# How a minibinder covers Thioredoxin-like 3-3

The covered surface of Thioredoxin-like 3-3, from Mesangiospermae, has two main parts. The C-terminal helix offers a mix of charged and hydrophobic side chains, while a neighboring group of loops offers aromatic rings and exposed backbone. An 82-residue minibinder meets the first with its helices and the second with a strand and flanking loops.

Target sequence: MEEGEAKKTGLEGTGLSLPGSSHGNLRSAGSDQQLKQMLDSLKSSKSPAVINYGASWCRVCSQILPPFCRFSNEFKNLTFIYADIDECPETTQNIRYTPTFHFYRDGEKVDEMLGTGEERLHDRLWLHS

Starting binder: NRKLRILRRLKRVLGVTPSAWLIKRIESIESEATLKEIERYFDERAARREERRKNRKPVEPPPEEYPVFEEDGDFTVKLKRQ

The predicted pose of the binder on its target:
Amino acid sequence: MEEGEAKKTGLEGTGLSLPGSSHGNLRSAGSDQQLKQMLDSLKSSKSPAVINYGASWCRVCSQILPPFCRFSNEFKNLTFIYADIDECPETTQNIRYTPTFHFYRDGEKVDEMLGTGEERLHDRLWLHS
Amino acid sequence: NRKLRILRRLKRVLGVTPSAWLIKRIESIESEATLKEIERYFDERAARREERRKNRKPVEPPPEEYPVFEEDGDFTVKLKRQ
Repeated sequence: MEEGEAKKTGLEGTGLSLPGSSHGNLRSAGSDQQLKQMLDSLKSSKSPAVINYGASWCRVCSQILPPFCRFSNEFKNLTFIYADIDECPETTQNIRYTPTFHFYRDGEKVDEMLGTGEERLHDRLWLHS
Repeated sequence: NRKLRILRRLKRVLGVTPSAWLIKRIESIESEATLKEIERYFDERAARREERRKNRKPVEPPPEEYPVFEEDGDFTVKLKRQ
């Protein structure tokens, strides 16, 4: 395990300080290595999860991020992951829109939500919880 | 049939086109209490949607190169990627 894992969070420029404060089971990936490790962990543990793919320049991505964090407290059975597409360019190369939410269960992606929308996100989280 | 009603309302109320996984999950539910809870959720969501429609202000969509999700006026940003 390399010490460089802690150098970036993928939240730079968003104005938010995720993990380690007022949120549930939520992680952020600041590099392709970090994101690949998280995805591999989800596949091996088969933990249900939601991945929020965003970007620091994307205003709607920044606007949905606080509700995303808040929902991590409401849906404690899900693993919440935020990944910046510019910090994770190889792992996110197939992401065409931001924000994009992928839902995982039993090691497989089972749903996708394109775009923002707090109520839309809550609906999907509720359906997958 | 309650399950069929739920599957139909996923699109109409939540804007969710059900995936094969979601269809299988709903069809596997045996508890009527669980199915009634799902319908209660849809009823509450439909009520909030109707209130929003009554109070809705015009929303300027992003440029045509950005996809627009009409439900609740939500938007996304299109990336230039391969």

All structures and binding effects here come from computation, not measurement. Each design is made from the reference, the best binder so far, and compared with it.

## The helical face and the strand

Design 1 changes leucine 10 to phenylalanine, tyrosine 41 to leucine and glutamate 71 to tyrosine. Our model estimates that binding falls sharply. In the starting binder, Leu10 rests on the target's Leu127, Tyr41 hydrogen-bonds to the target's His122 and Asp123, and Glu71 has no stable partner. Leucine cannot make those bonds, which may contribute, but the variant has no reliable pose to inspect.

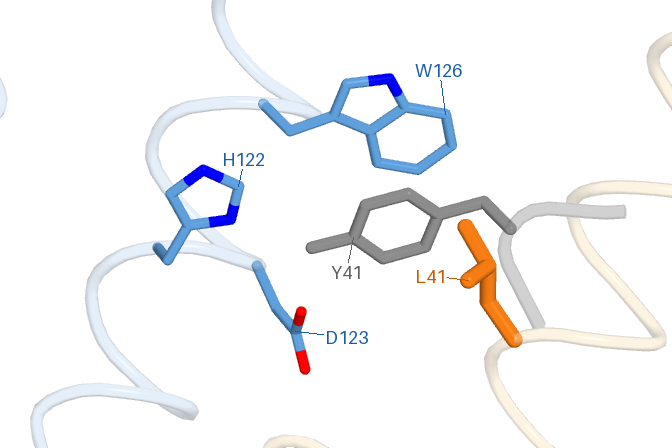
Tyrosine 41 to leucine, with the old side chain gray, the new one orange and the target's His122, Asp123 and Trp126 blue. Here and below, any dashes link polar atoms that lie close in one sampled model; some don't hold up in repeat predictions, and the text doesn't count them.

Design 2 changes arginine 45 to asparagine, phenylalanine 75 to lysine and glutamine 82 to glutamate. This form is predicted to grip far less tightly and cannot be placed with confidence. Arg45, in the binder's third helix, forms salt bridges with the target's Glu119 and Asp123, which neutral asparagine cannot replace. The binder's Phe75 pairs its backbone with the target's Thr116, while Gln82 only grazes the target. The three effects cannot be separated.

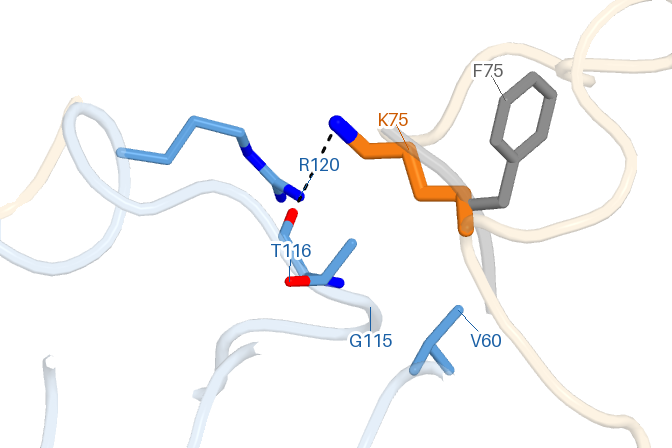
Phenylalanine 75 to lysine, beside the target's Val60, Thr116 and Arg120.

## The long loop and the helices

Design 3 changes glutamate 65 to lysine. Relative to the reference, the predicted association is much stronger. Glutamate at this loop position has no steady partner, whereas lysine lies against the target's Trp57. The binder's Pro62 and Glu64 also gain contacts around the target's Arg59, although its Asp74 stops packing against the target's Arg120. A long, positively charged side chain suits an aromatic ring and may settle the whole loop. This becomes the reference.

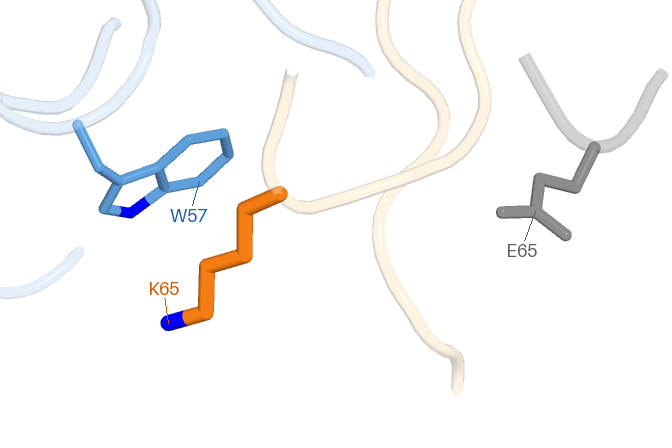
Glutamate 65 to lysine by the target's Trp57, with the old binder laid onto the new pose.

Design 4 changes leucine 10 to isoleucine. Under this replacement, predicted affinity goes down steeply. Leu10, in the binder's first helix, touches the target's Leu127, and the variant yields no trustworthy pose. The contacts do not explain so large an effect from moving a methyl branch.

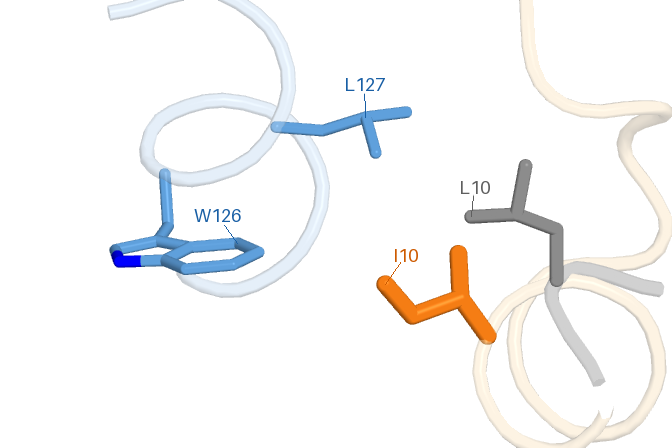
Leucine 10 to isoleucine, near the target's Trp126 and Leu127.

Design 5 changes arginine 45 to tryptophan. The model estimates greatly diminished binding and finds no dependable pose. A bulky neutral ring cannot form salt bridges with the target's Glu119 and Asp123, so this acidic patch probably needs a positive partner.

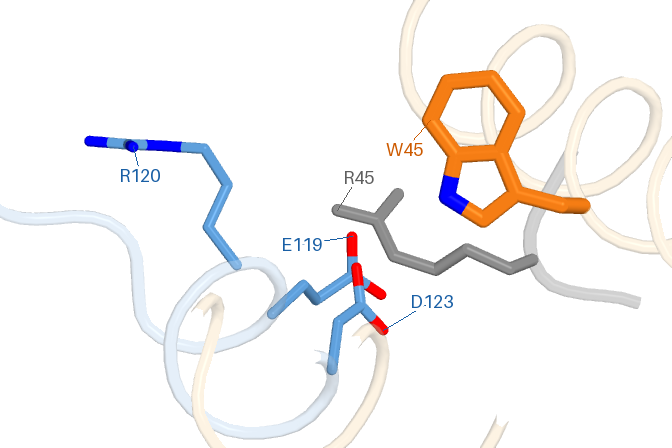
Arginine 45 to tryptophan, laid onto the earlier pose beside the target's Glu119, Arg120 and Asp123.

Design 6 changes glutamate 64 to glutamine. This form is expected to hold the target much less tightly. The binder's Glu64 hydrogen-bonds to the backbone of the target's Arg59 and Val60 and touches Cys58 beside them. Glutamine only leans on Arg59, and the binder's Lys65 leaves the target's Trp57. The side chains are nearly the same size, suggesting that the carboxylate anchors the loop.

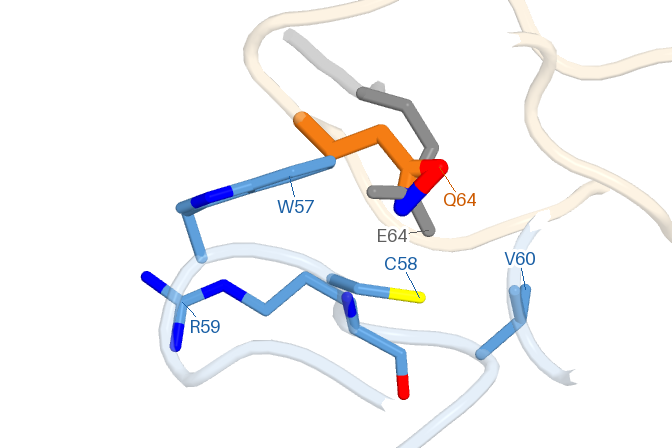
Glutamate 64 to glutamine, against the target's Trp57, Cys58, Arg59 and Val60.

Design 7 changes valine 16 to isoleucine, arginine 25 to phenylalanine and arginine 45 to glutamine. The computed association is far weaker than the reference's, and the pose is uncertain. In the reference, Val16 covers the target's Arg124 and Leu127, and Arg25 hydrogen-bonds to the target's C-terminal backbone. Losing the charge at binder position 45 could be enough, though all three replacements may contribute.

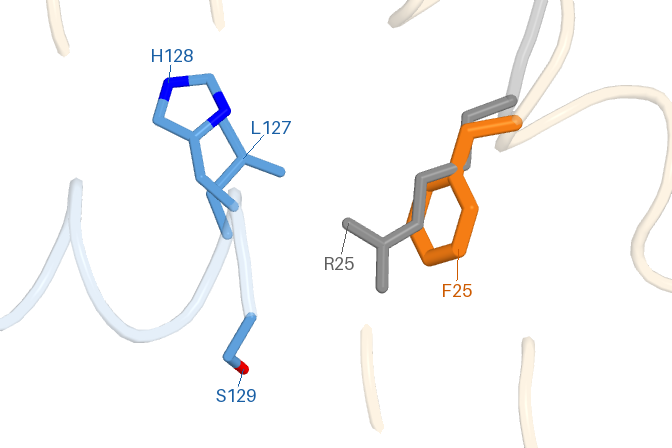
Arginine 25 to phenylalanine, near the target's Leu127, His128 and Ser129.

## Hydrophobic contacts on both faces

Design 8 changes leucine 10 to isoleucine, phenylalanine 42 to leucine and threonine 76 to phenylalanine. Predicted affinity goes up. The binder's Ile10 still touches the target's Leu127, now joined by the binder's Leu22, while position 42 loses its contact with the target's Trp126. On the strand, Phe76 meets the target's Tyr97 and Gly115 as threonine does, perhaps covering them better. No replacement can take sole credit, and the contrast with design 4 shows that isoleucine's effect depends on context. All three carry forward.

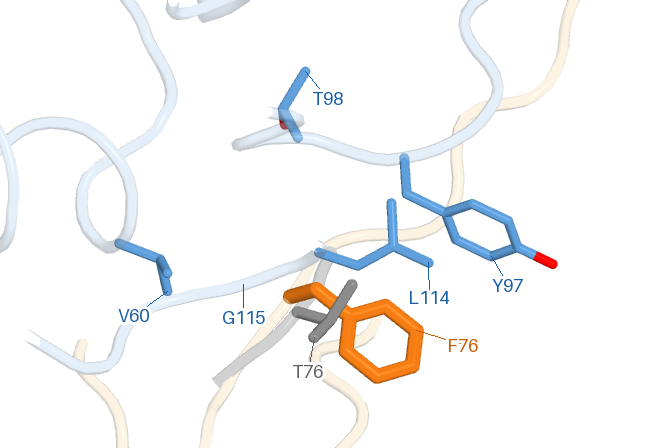
Threonine 76 to phenylalanine, beside the target's Tyr97, Leu114 and Gly115.

Design 9 changes leucine 14 to histidine and serine 19 to isoleucine. Our model estimates a large loss of binding, with no convincing placement. In the reference, Leu14 sits against the target's Asp123 and Leu127, and Ser19 against its Val110. Polar histidine may disturb the hydrophobic packing, or isoleucine may crowd the space serine occupies.

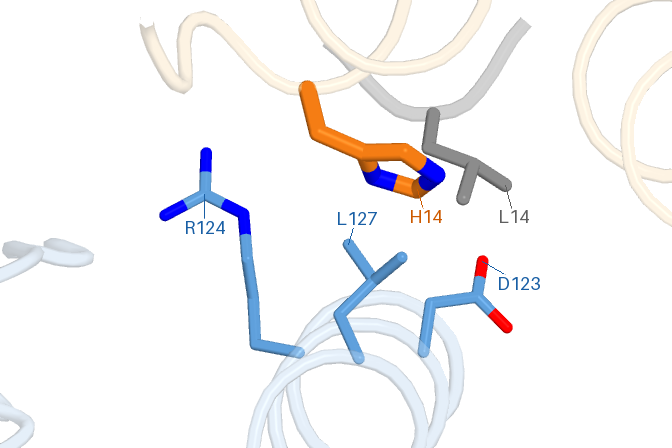
Leucine 14 to histidine, near the target's Asp123, Arg124 and Leu127.

## Along the strand

Design 10 changes aspartate 74 to leucine, phenylalanine 75 to proline and phenylalanine 76 to threonine. This form is predicted to grip less tightly. Leu74 gives up a salt bridge to the target's Arg120, and Pro75, lacking an amide hydrogen, loses the backbone pairing with the target's Thr116. Thr76 adds a hydrogen bond to the backbone of the target's Thr98, apparently too little to compensate.

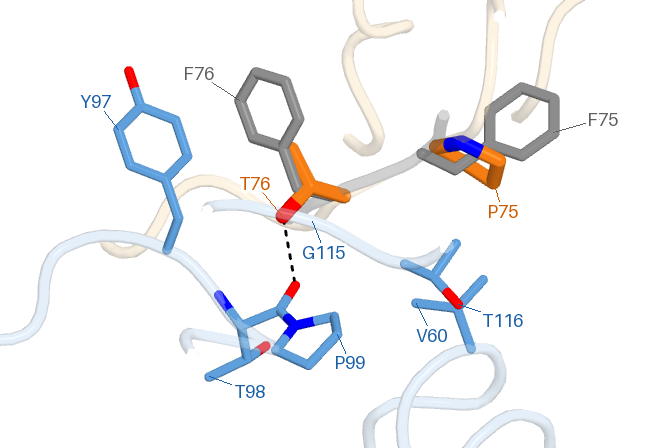
Phenylalanine 75 to proline and phenylalanine 76 to threonine, with the target's Val60, Tyr97, Thr98 and Thr116.

Design 11 changes aspartate 74 to glutamate and phenylalanine 76 to serine. Relative to the reference, the modelled association weakens. Glu74 trades the salt bridge for hydrogen bonds to the target's Thr116 and Gly117. Ser76 still touches the target's Tyr97 but not its Gly115. The binder's Lys65 and Phe75 also lose packing, so the new polar bonds may not repay a looser fit.

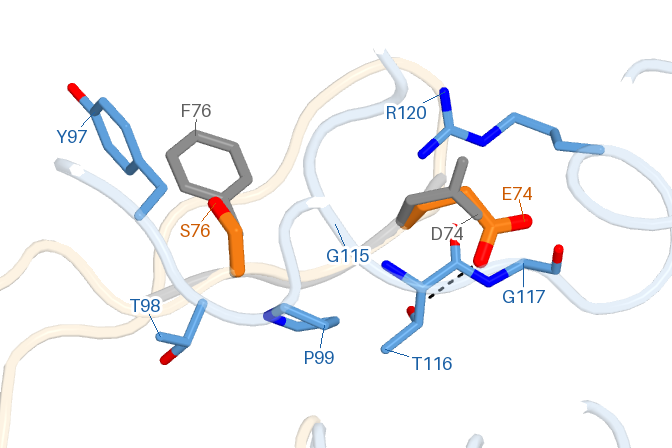
Aspartate 74 to glutamate and phenylalanine 76 to serine, with the target's Tyr97, Thr116, Gly117 and Arg120.

Design 12 changes arginine 25 to lysine and leucine 79 to phenylalanine. Under this pair, computed affinity rises. Just beyond the strand, Phe79 keeps leucine's partners, including the target's Trp57, Ile85 and Ile95, and its backbone bond to the target's Arg96. The larger ring may fill this pocket better. In the second helix, Lys25 bonds to the target's C-terminal backbone without arginine's close approach to the target's Arg105, perhaps easing repulsion. Either could help, and both enter the reference.

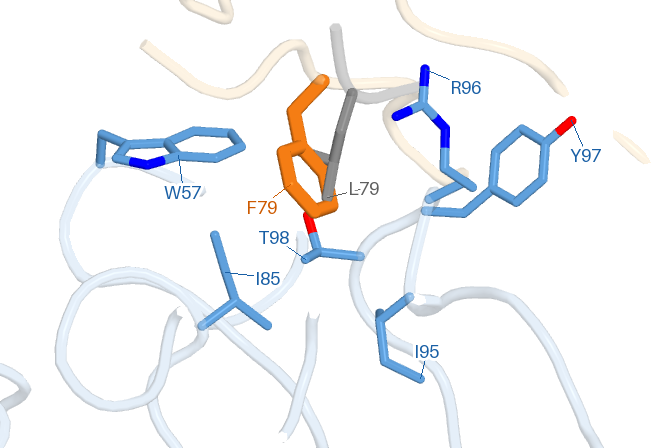
Leucine 79 to phenylalanine, among the target's Trp57, Ile85, Ile95 and Arg96.

Design 13 changes aspartate 74 to threonine and phenylalanine 75 to serine. The model estimates much weaker binding. Thr74 reaches the target's Arg120 with a hydrogen bond in place of the salt bridge. Ser75 keeps the backbone pairing but loses the target's Val60, as does the binder's Pro62. Lost charge and lost hydrophobic cover are both plausible causes.

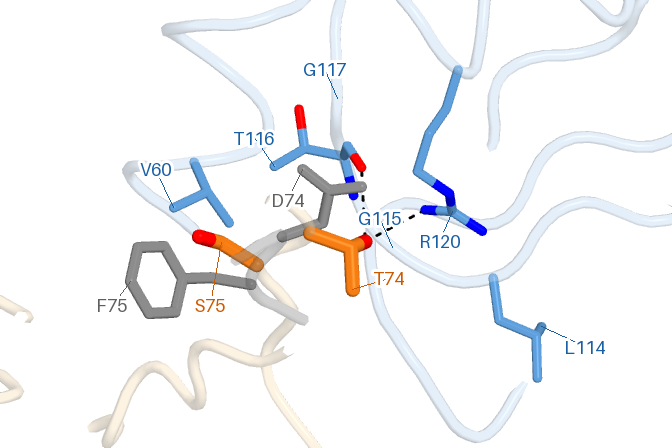
Aspartate 74 to threonine and phenylalanine 75 to serine, by the target's Val60, Thr116 and Arg120.

Design 14 changes tyrosine 66 to leucine and phenylalanine 75 to leucine. This form is expected to hold on less tightly. Leu66 still touches the target's Trp57, and Leu75 its Val60 and Thr116, but the binder's Phe76 slips off the target's Leu114. The aromatic rings may simply cover the same partners more fully.

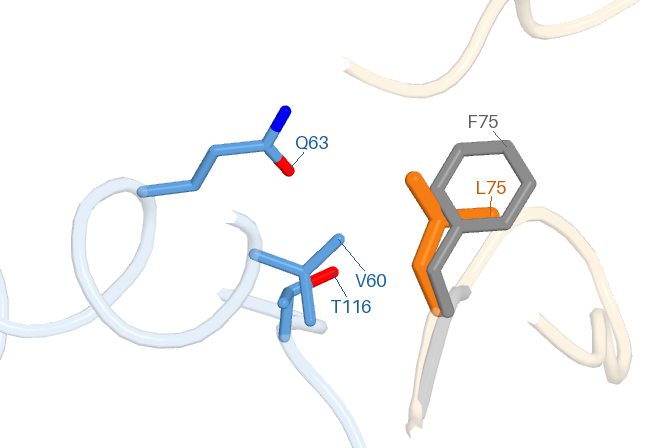
Phenylalanine 75 to leucine, near the target's Val60, Gln63 and Thr116.

## Across helices, loop and strand

Design 15 changes leucine 14 to proline, glutamate 64 to leucine and valine 77 to methionine. Against the reference, the predicted association is far weaker, and no reliable pose emerges. Proline may distort the binder's first helix, and leucine cannot make Glu64's hydrogen bonds. Methionine may also fit poorly where Val77 touches the target's Trp57 and pairs with its Thr98.

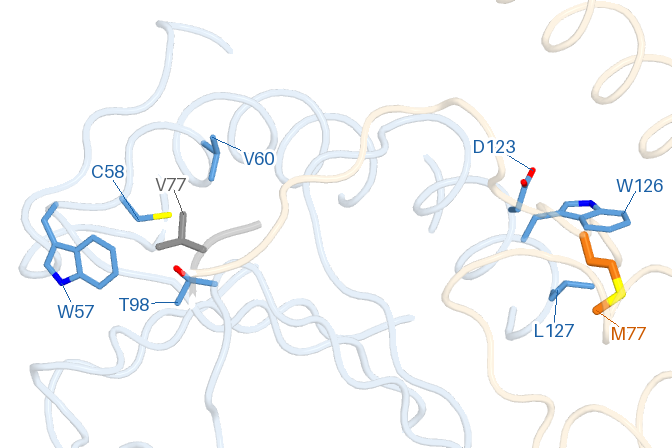
Valine 77 to methionine, laid onto the earlier pose with the target's Trp57, Cys58, Val60 and Thr98.

Design 16 changes arginine 45 to methionine and glutamate 64 to methionine. Modelled affinity drops sharply. Met45 lies against the target's Asp123 and Trp126 without salt bridges, and Met64 keeps glutamate's packing without its hydrogen bonds. The binder's Arg48 picks up a bridge to the target's Asp123, yet packing seems a poor substitute for the original polar contacts.

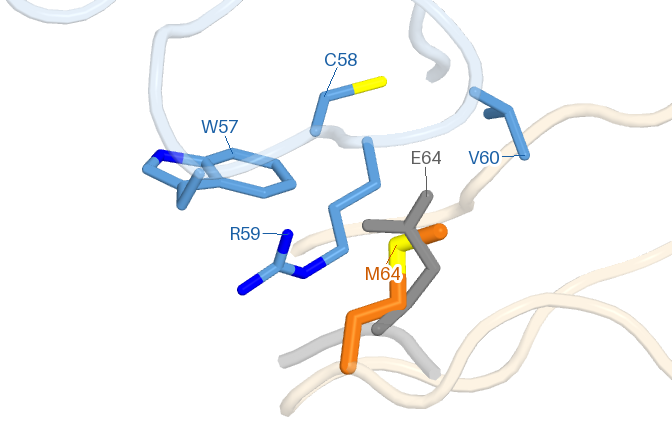
Glutamate 64 to methionine, against the target's Cys58, Arg59 and Val60.

Design 17 changes leucine 14 to serine, tyrosine 41 to threonine and phenylalanine 76 to valine. Our model estimates a steep decline in binding. Ser14 leaves the target's Leu127 for its Arg124, and the binder's Val16 loses both. Thr41 keeps only the target's Trp126, without hydrogen bonds. Val76 retains phenylalanine's partners, which hints that the damage lies mainly in the helices.

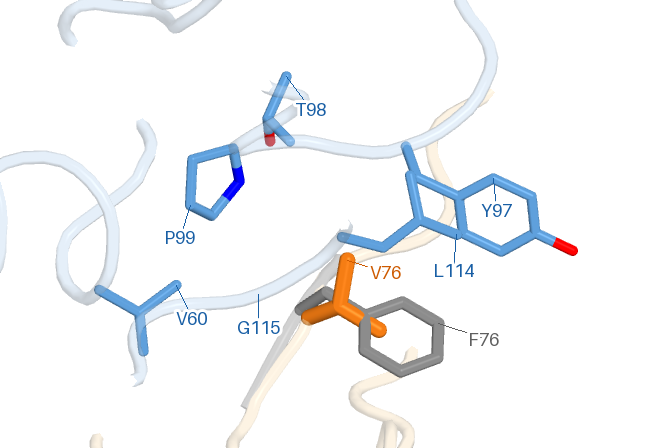
Phenylalanine 76 to valine, beside the target's Tyr97, Leu114 and Gly115.

## The whole interface

Design 12 ranks best, with predicted binding far stronger than the starting binder's. It carries Ile10, Lys25, Leu42, Lys65, Phe76 and Phe79.

Its sequence: NRKLRILRRIKRVLGVTPSAWLIKKIESIESEATLKEIERYLDERAARREERRKNRKPVEPPPEKYPVFEEDGDFFVKFKRQ

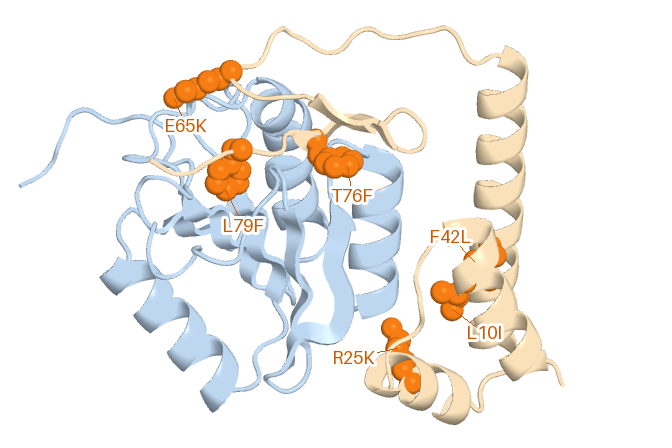
The final complex, with the target pale blue, the binder pale orange and side chains that differ from the start as orange spheres.

Against the target's helix, the predictions favor a binder with Arg45 facing the acidic patch, Tyr41 supplying hydrogen bonds, and aliphatic side chains at positions 10, 14 and 16 around the target's Leu127. In the binder's long loop, they favor Glu64 against exposed backbone and Lys65 on the target's Trp57. Single replacements support the choices at 45, 64 and 65, while most other preferences are inferred from combinations.

Along the binder's strand and just beyond it, the predictions favor intact backbone pairing, Asp74 opposite the target's Arg120, and phenylalanines at 75, 76 and 79. They disfavor neutral residues at 45 or 64, polar ones at 14, smaller side chains at 41, 75 or 76, and proline within the contacting helix or strand.